Q: The target is a UbiX family flavin prenyltransferase from Desulfovibrio, with this sequence: MKRIIVGVSGASGMPLALCLLRHLAALPDVESHLILSPGAHAVLEAECGLAPSALHALADVSHDAACLGAAPASGSWQHDGMVVCPCSMSSLASIATGAGTNLLHRAADVTLKERRPLFLVPREIPLSRIHPRNTLWASEA

The starting nanobody, numbered sequentially along its chain, is: QVQLQESGGGLVQPGGSLRLSCAASGSSLGYYVGGWYRQPPGKQREWVATITKFDNTYYADSVKGRFAISRDNAKNTVYLQMNDLKPEDTAVYYCNAFNLETDSWGQGTQVTVSS

A: Every structure and effect here comes from comparing computer predictions, and none is measured.

Q: The first step edits the binder from T to I at position 52, F to M at 98 and L to K at 100. T52 rests on the target's D60, F98 on R22 and A25, and L100 on A26 and L27. Is this predicted to be favourable or unfavourable for binding?

A: Unfavourable. The variant cannot be placed reliably, so its contacts are unknown. Putting a charge against nonpolar A26 and L27 may hurt, but any of the edits could be responsible.

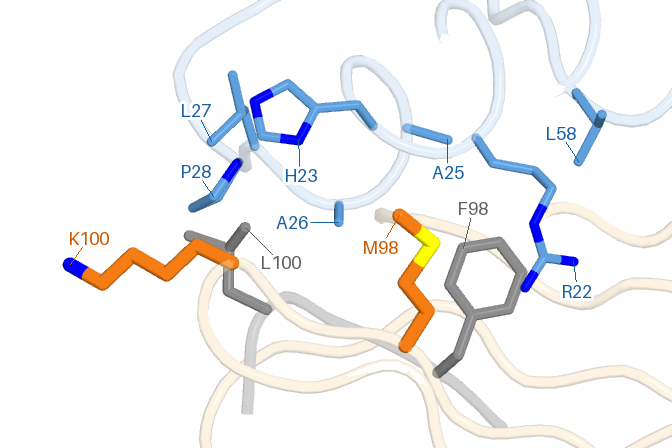
F98M and L100K near target R22, A25, A26 and L27, with old side chains gray, new ones orange and target residues blue. These views use one predicted model apiece and draw its polar contacts as dashes; only those that persist from model to model count as bonds in the text.

Q: Next come F to W at position 98, N to G at 99 and D to E at 103, all in CDR3. F98 lies against target R22 and A25, N99 grazes A26, and D103 forms a salt bridge with R22. What is the expected affinity change?

A: A decrease, with no trustworthy binding position. Larger side chains may fit poorly around R22, or glycine may loosen the loop.

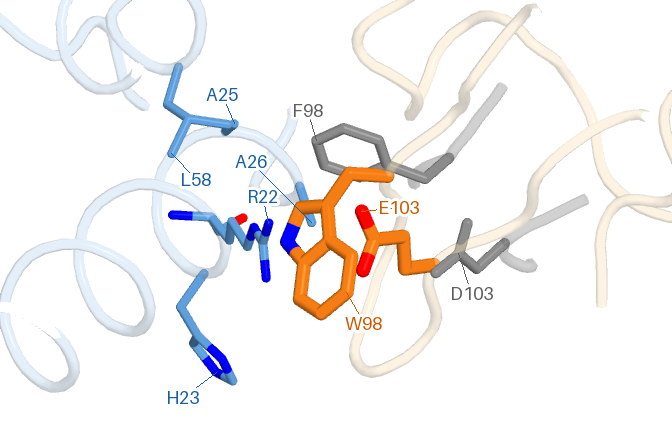
F98W and D103E near target R22, A25 and A26.

Q: Take Y to H at position 58, in CDR2, where the tyrosine hydrogen-bonds to the backbone of target D60. Does it improve predicted binding, or is it a liability?

A: It improves it, and this variant becomes the parent sequence. H58 bonds to the backbone of both A59 and D60. The smaller ring probably places its polar atoms better along this target loop.

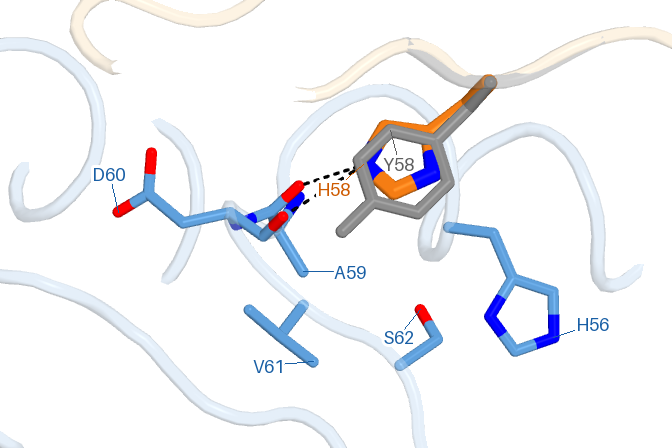
Y58H near target A59 and D60, with the old binder laid onto the new pose.

Q: Now Y to G at position 31, V to F at 33 and T to D at 102. In CDR1, Y31 touches target A26 and P28 and bonds to the A26 backbone, while V33 touches A25. T102 has no lasting contact. Does this compromise modelled binding relative to the parent sequence?

A: No, it's an improvement, and all three edits carry forward. F33 spreads across target A25, L58, A59 and D60, while G31 and D102 make no stable contact. The binder's T50 stops packing against A57, and N56 loses its bond to the D60 backbone. The ring's wider coverage plausibly outweighs the losses, though its effect is not isolated.

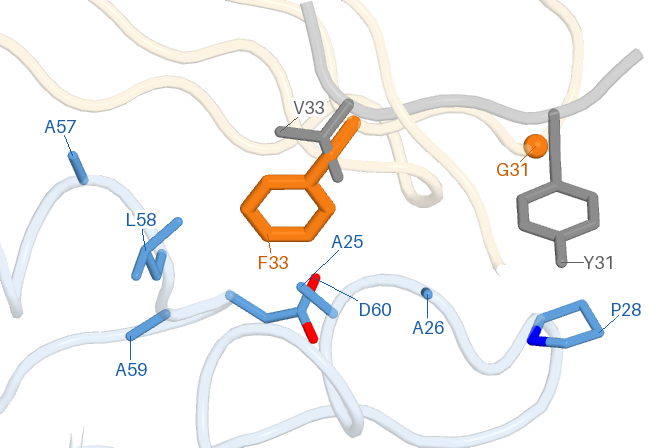
V33F and Y31G near target A25, A26, P28 and L58.

Q: What about F to H at position 33, T to D at 50 and N to F at 96? F33 covers the target patch just described, T50 bonds to the A57 backbone, and N96 has no regular target partner. Is the prediction favourable or unfavourable?

A: Strongly unfavourable, and no dependable complex emerges. A polar ring and a charge may suit this largely nonpolar patch badly, though F96 could contribute too.

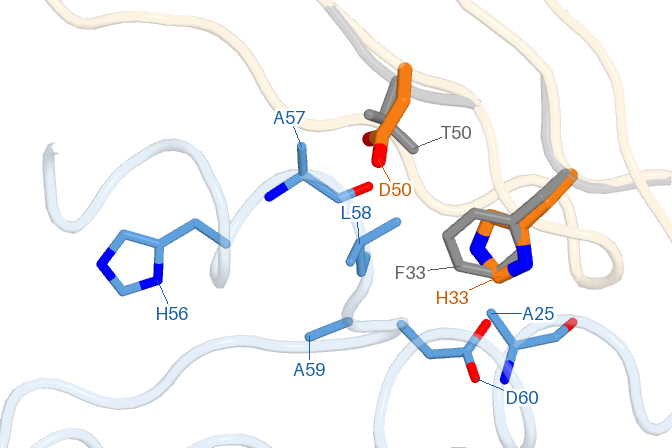
F33H and T50D near target A25, A57 and L58, with the variant laid onto the earlier design's pose.

Q: Consider L to G at position 100, where the leucine sits against target A26 and L27. How is affinity expected to change?

A: It decreases. G100 only brushes R22 and A26, although the binder's N56 regains its bond to the D60 backbone. Losing the leucine's hydrophobic contact is the likely cost.

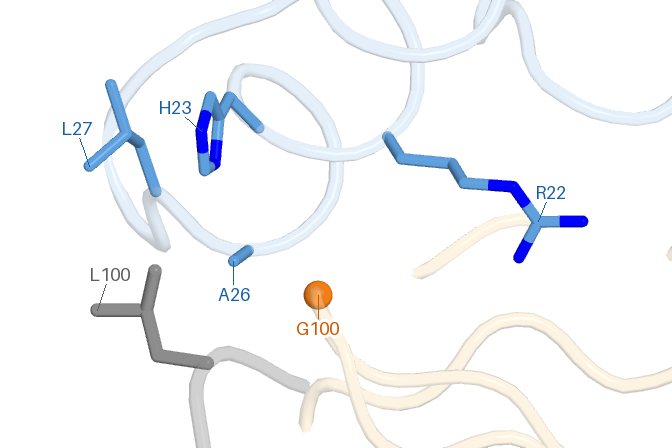
L100G near target R22, A26 and L27.

Q: Then comes G to A at position 34, a CDR1 residue with no sustained target contact. Is it a predicted improvement or a liability?

A: An improvement, and it joins the parent sequence. A34 also stays off the target, so contacts do not explain the gain. Alanine may steady the backbone beside the binder's F33.

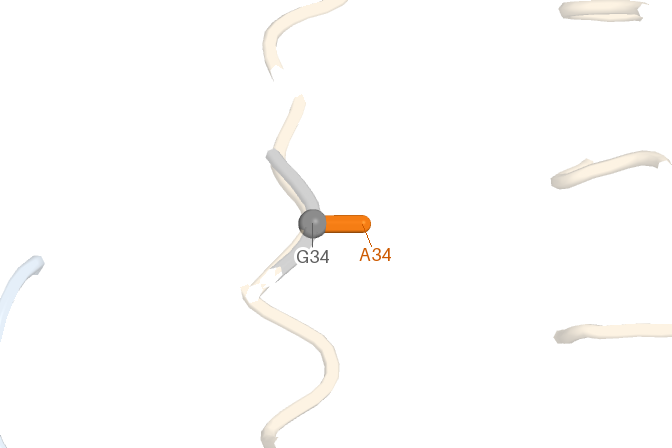
G34A, with no target residue close enough to draw.

Q: Suppose we change A to F at position 34 and T to N at 52. A34 is away from the target, and T52 leans on its D60. Does that compromise predicted binding?

A: Yes, severely. N52 touches and hydrogen-bonds to D60, and the binder's N56 gains a bond to E31, but its F33 and F54 both lose contact with D60. F34 makes no lasting contact. Its bulk may distort the binder, or N52 may displace neighbouring rings.

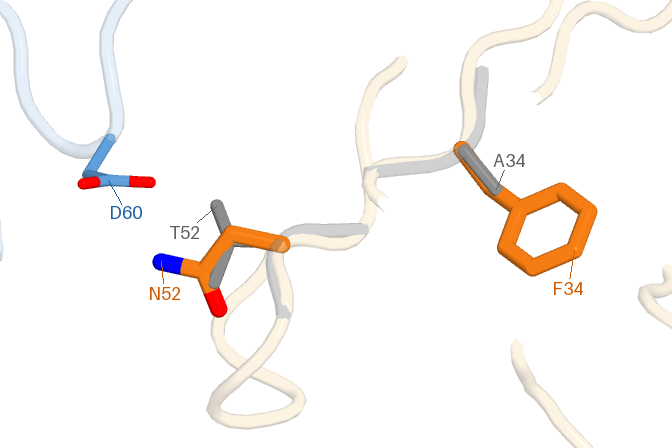
T52N and A34F with target D60, the old binder laid onto the new pose.

Q: Next are F to W at position 33 and L to P at 100. F33 touches target A25, L58, A59 and D60, and L100 touches A26 and L27. Is the pair favourable or unfavourable in the model?

A: Very unfavourable, and the binder's placement becomes uncertain. Tryptophan may be too large for the patch, or proline may bend CDR3 out of shape.

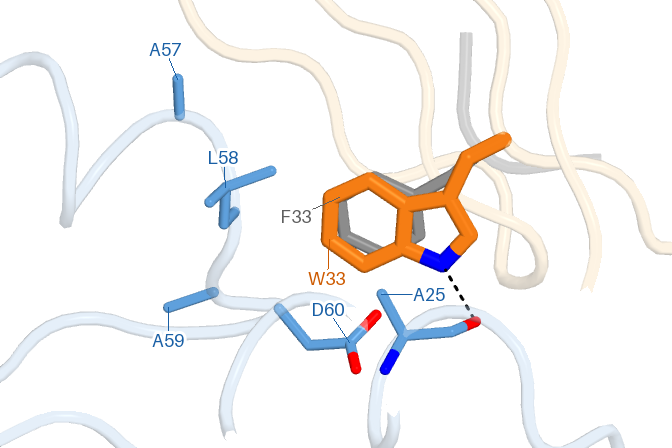
F33W near target A25, L58, A59 and D60.

Q: Now F to Y at position 33, T to S at 50 and F to Y at 98. F33 covers that same patch, T50 bonds to the target's A57 backbone, and F98 contacts R22, A25, A26 and L58. What affinity change is expected?

A: A large decrease. S50 keeps the bond, and Y33 also bonds to the A57 backbone, but its packing shrinks to L58. Y98 retains only R22 and A25, and the binder's F54 loses a contact with D29. The added hydroxyls may pull the rings off the nonpolar surface, though the missing threonine methyl could also matter.

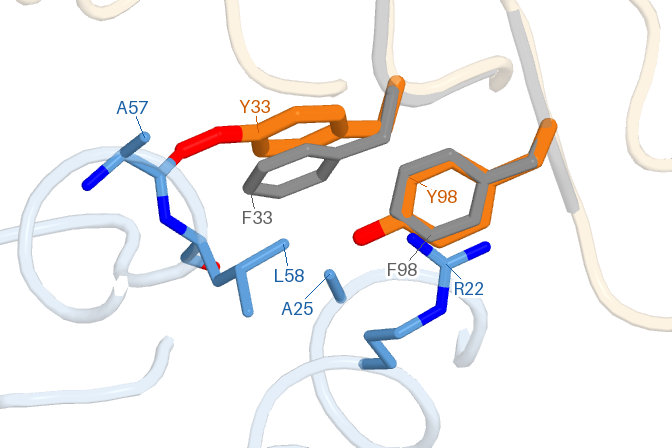
F33Y and F98Y near target R22, A25, A57 and L58, with the old binder laid onto the new pose.

Q: Take T to F at position 50 alone, replacing the residue that bonds to the target's A57 backbone. Does it improve modelled binding, or is it a liability?

A: It's a major liability, leaving no credible docked arrangement. Phenylalanine has no hydroxyl to offer and is probably too bulky so near the target's backbone.

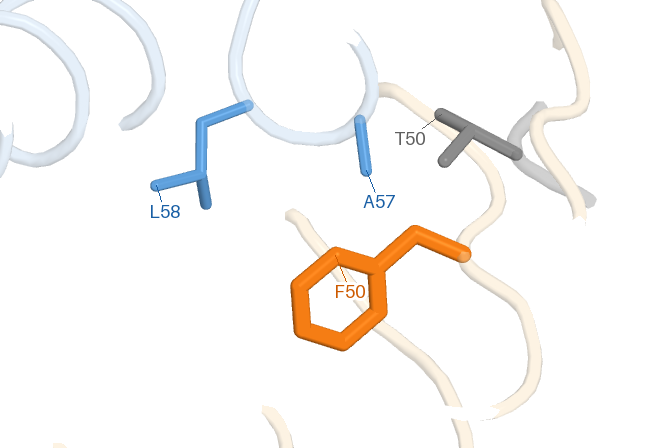
T50F near target A57 and L58.

Q: What of L to R at position 100, where leucine meets target A26 and L27? Is predicted binding compromised relative to the parent sequence?

A: Yes. R100 keeps A26 but loses L27, and the binder's T50 loses its bond to A57. As with glycine, the likely problem is poorer hydrophobic contact at the end of this target helix.

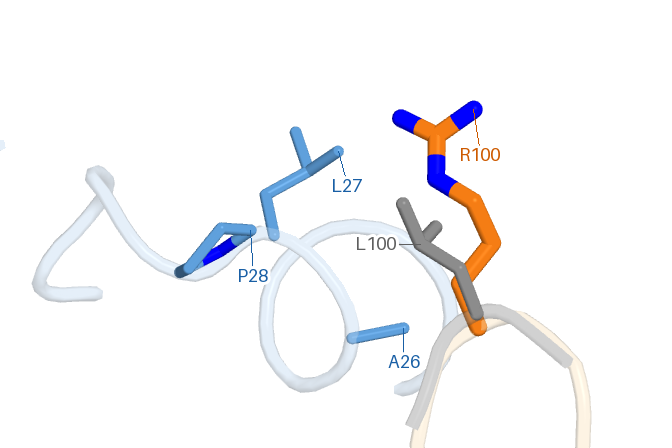
L100R near target A26, L27 and P28.

Q: Consider L to I at position 29 and T to I at 57, in CDR1 and CDR2. Neither old residue consistently touches the target. Is the predicted effect favourable or unfavourable?

A: Favourable, and both enter the parent sequence. Neither isoleucine engages the target, but the binder's F33 trades contact with D60 for A57, and N56 bonds to the D60 backbone again. A subtle shift in the loops may be responsible, caused by either edit or both.

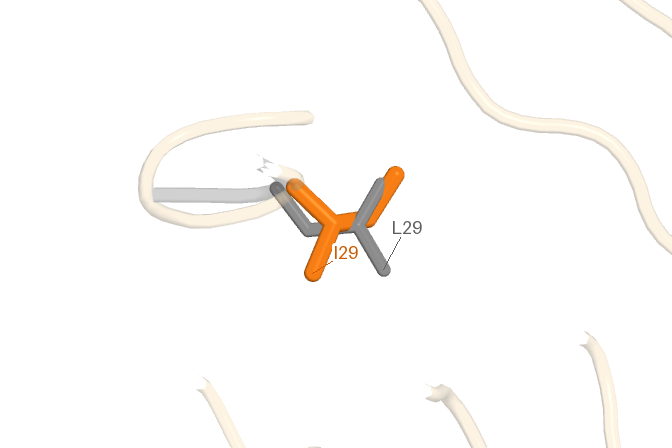
L29I, with no target residue near enough to draw.

Q: Now F to K at position 54, H to V at 58 and L to M at 100. F54 lies across target M1, V30, E31 and D60, H58 bonds to the A59 and D60 backbone, and L100 touches A26, L27 and P28. What is the expected affinity change?

A: A steep decrease. K54 keeps only M1, V58 merely skims H56, and M100 holds A26 and L27. The binder's F33 shifts from A57 back to D60, and T52 loses a hydrogen bond to D60. Lysine finds no salt bridge despite the nearby acids, and valine's side chain cannot hydrogen-bond, so weakened CDR2 contacts are the likely cause.

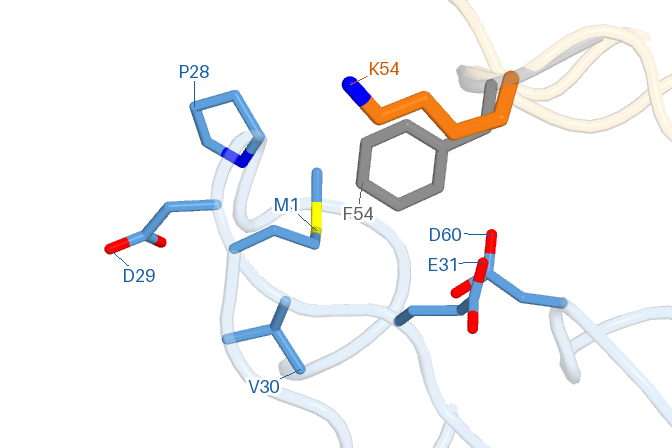
F54K near target M1, V30, E31 and D60.

Q: Then come T to I at position 50, F to Y at 54 and D to S at 103. T50 bonds to the target's A57 backbone, F54 covers M1, V30, E31 and D60, and D103 pairs with R22. Is this a modelled improvement or a liability?

A: A serious liability, with no reliable position for the binder. Losing the threonine hydroxyl or the charge pairing could explain it, and the tyrosine cannot be judged separately.

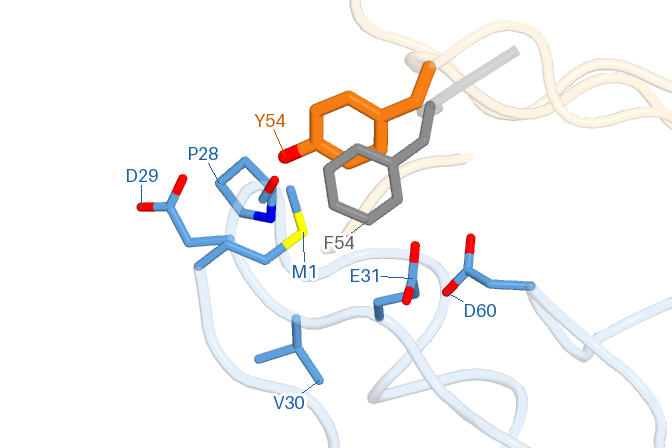
F54Y near target M1, V30, E31 and D60, with the variant laid onto the earlier design's pose.

Q: Take K to P at position 53, F to I at 54 and F to N at 98. K53 bonds to the backbone of target L24, A25 and V30, lies along A25, L27 and P28, and forms a salt bridge with D60. F54 covers the patch around M1, and F98 the one around A25. Is predicted binding compromised?

A: Yes, heavily, and the model cannot settle on a complex. Proline cannot replace lysine's polar network, and both aromatic rings go too, so several losses probably add up.

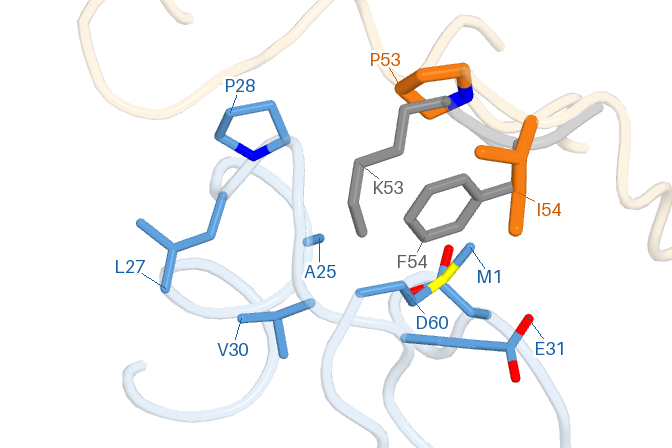
K53P and F54I near target M1, A25, V30 and D60, with the variant laid onto the earlier design's pose.

Q: Is G to S at position 30, a CDR1 residue without a stable target contact, predicted to be favourable or unfavourable?

A: Neither; it looks neutral, and the parent sequence stays. S30 also remains clear of the target, which probably explains the tolerance.

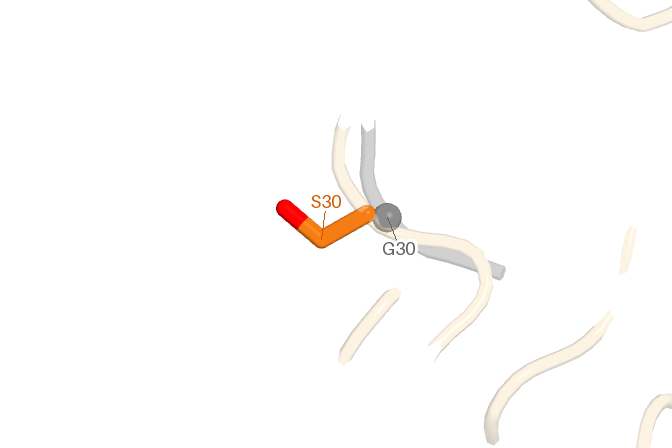
G30S, with no target residue in drawing range.

Q: And Y to M at position 32, where the tyrosine makes no lasting target contact? What affinity change is expected?

A: None to speak of, so the tyrosine stays. M32 does not engage the target either, and the ring seems dispensable here.

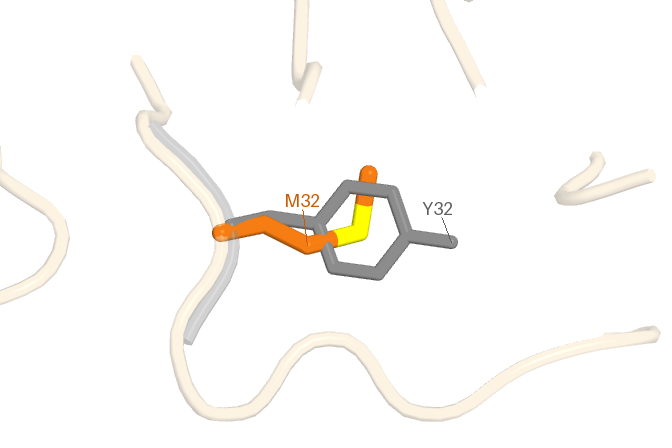
Y32M, with no target residue close enough to show.

Q: Which design comes out best overall?

A: The parent sequence carrying L29I, Y31G, V33F, G34A, T57I, Y58H and T102D. It is predicted to bind far better than the start, with a confidently modelled interface: QVQLQESGGGLVQPGGSLRLSCAASGSSIGGYFAGWYRQPPGKQREWVATITKFDNIHYADSVKGRFAISRDNAKNTVYLQMNDLKPEDTAVYYCNAFNLEDDSWGQGTQVTVSS

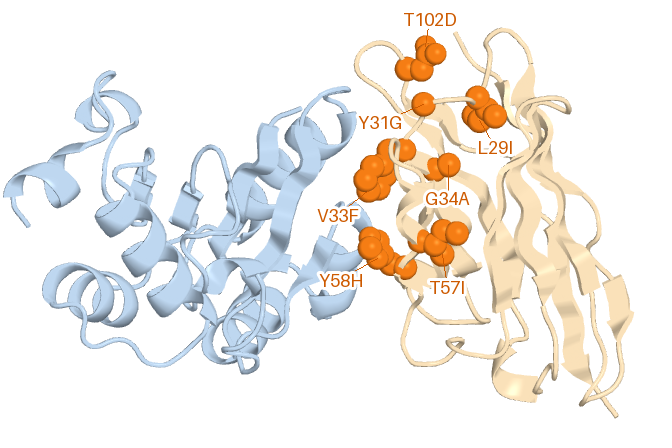
The final complex, with the target pale blue, the binder pale orange and side chains that differ from the start as orange spheres.

Q: What does this target want from a binder?

A: The predictions favour hydrophobic cover for its helices and well-placed polar groups for its exposed backbone. The binder's F33 and F98 cover the patch around target A25 and L58, framework W47 meets S53 and A57, and leucine at 100 lies on A26, L27 and P28.

In CDR2, they favour a small hydroxyl-bearing threonine at 50 for the A57 backbone and histidine at 58 for the A59 and D60 backbone. The binder's K53, T52 and N56 converge on target D60, F54 covers M1, V30 and E31, and D103 in CDR3 pairs with R22. Several of these were changed only in groups or not at all, so their individual importance is inferred.

The predictions disfavour a bulky ring at binder position 50 and glycine or arginine at 100. Less certainly, they argue against larger or more polar rings at 33 and 98. Extra hydrogen bonds do not rescue variants that lose packing, while modest edits away from the interface, such as alanine at 34, can help.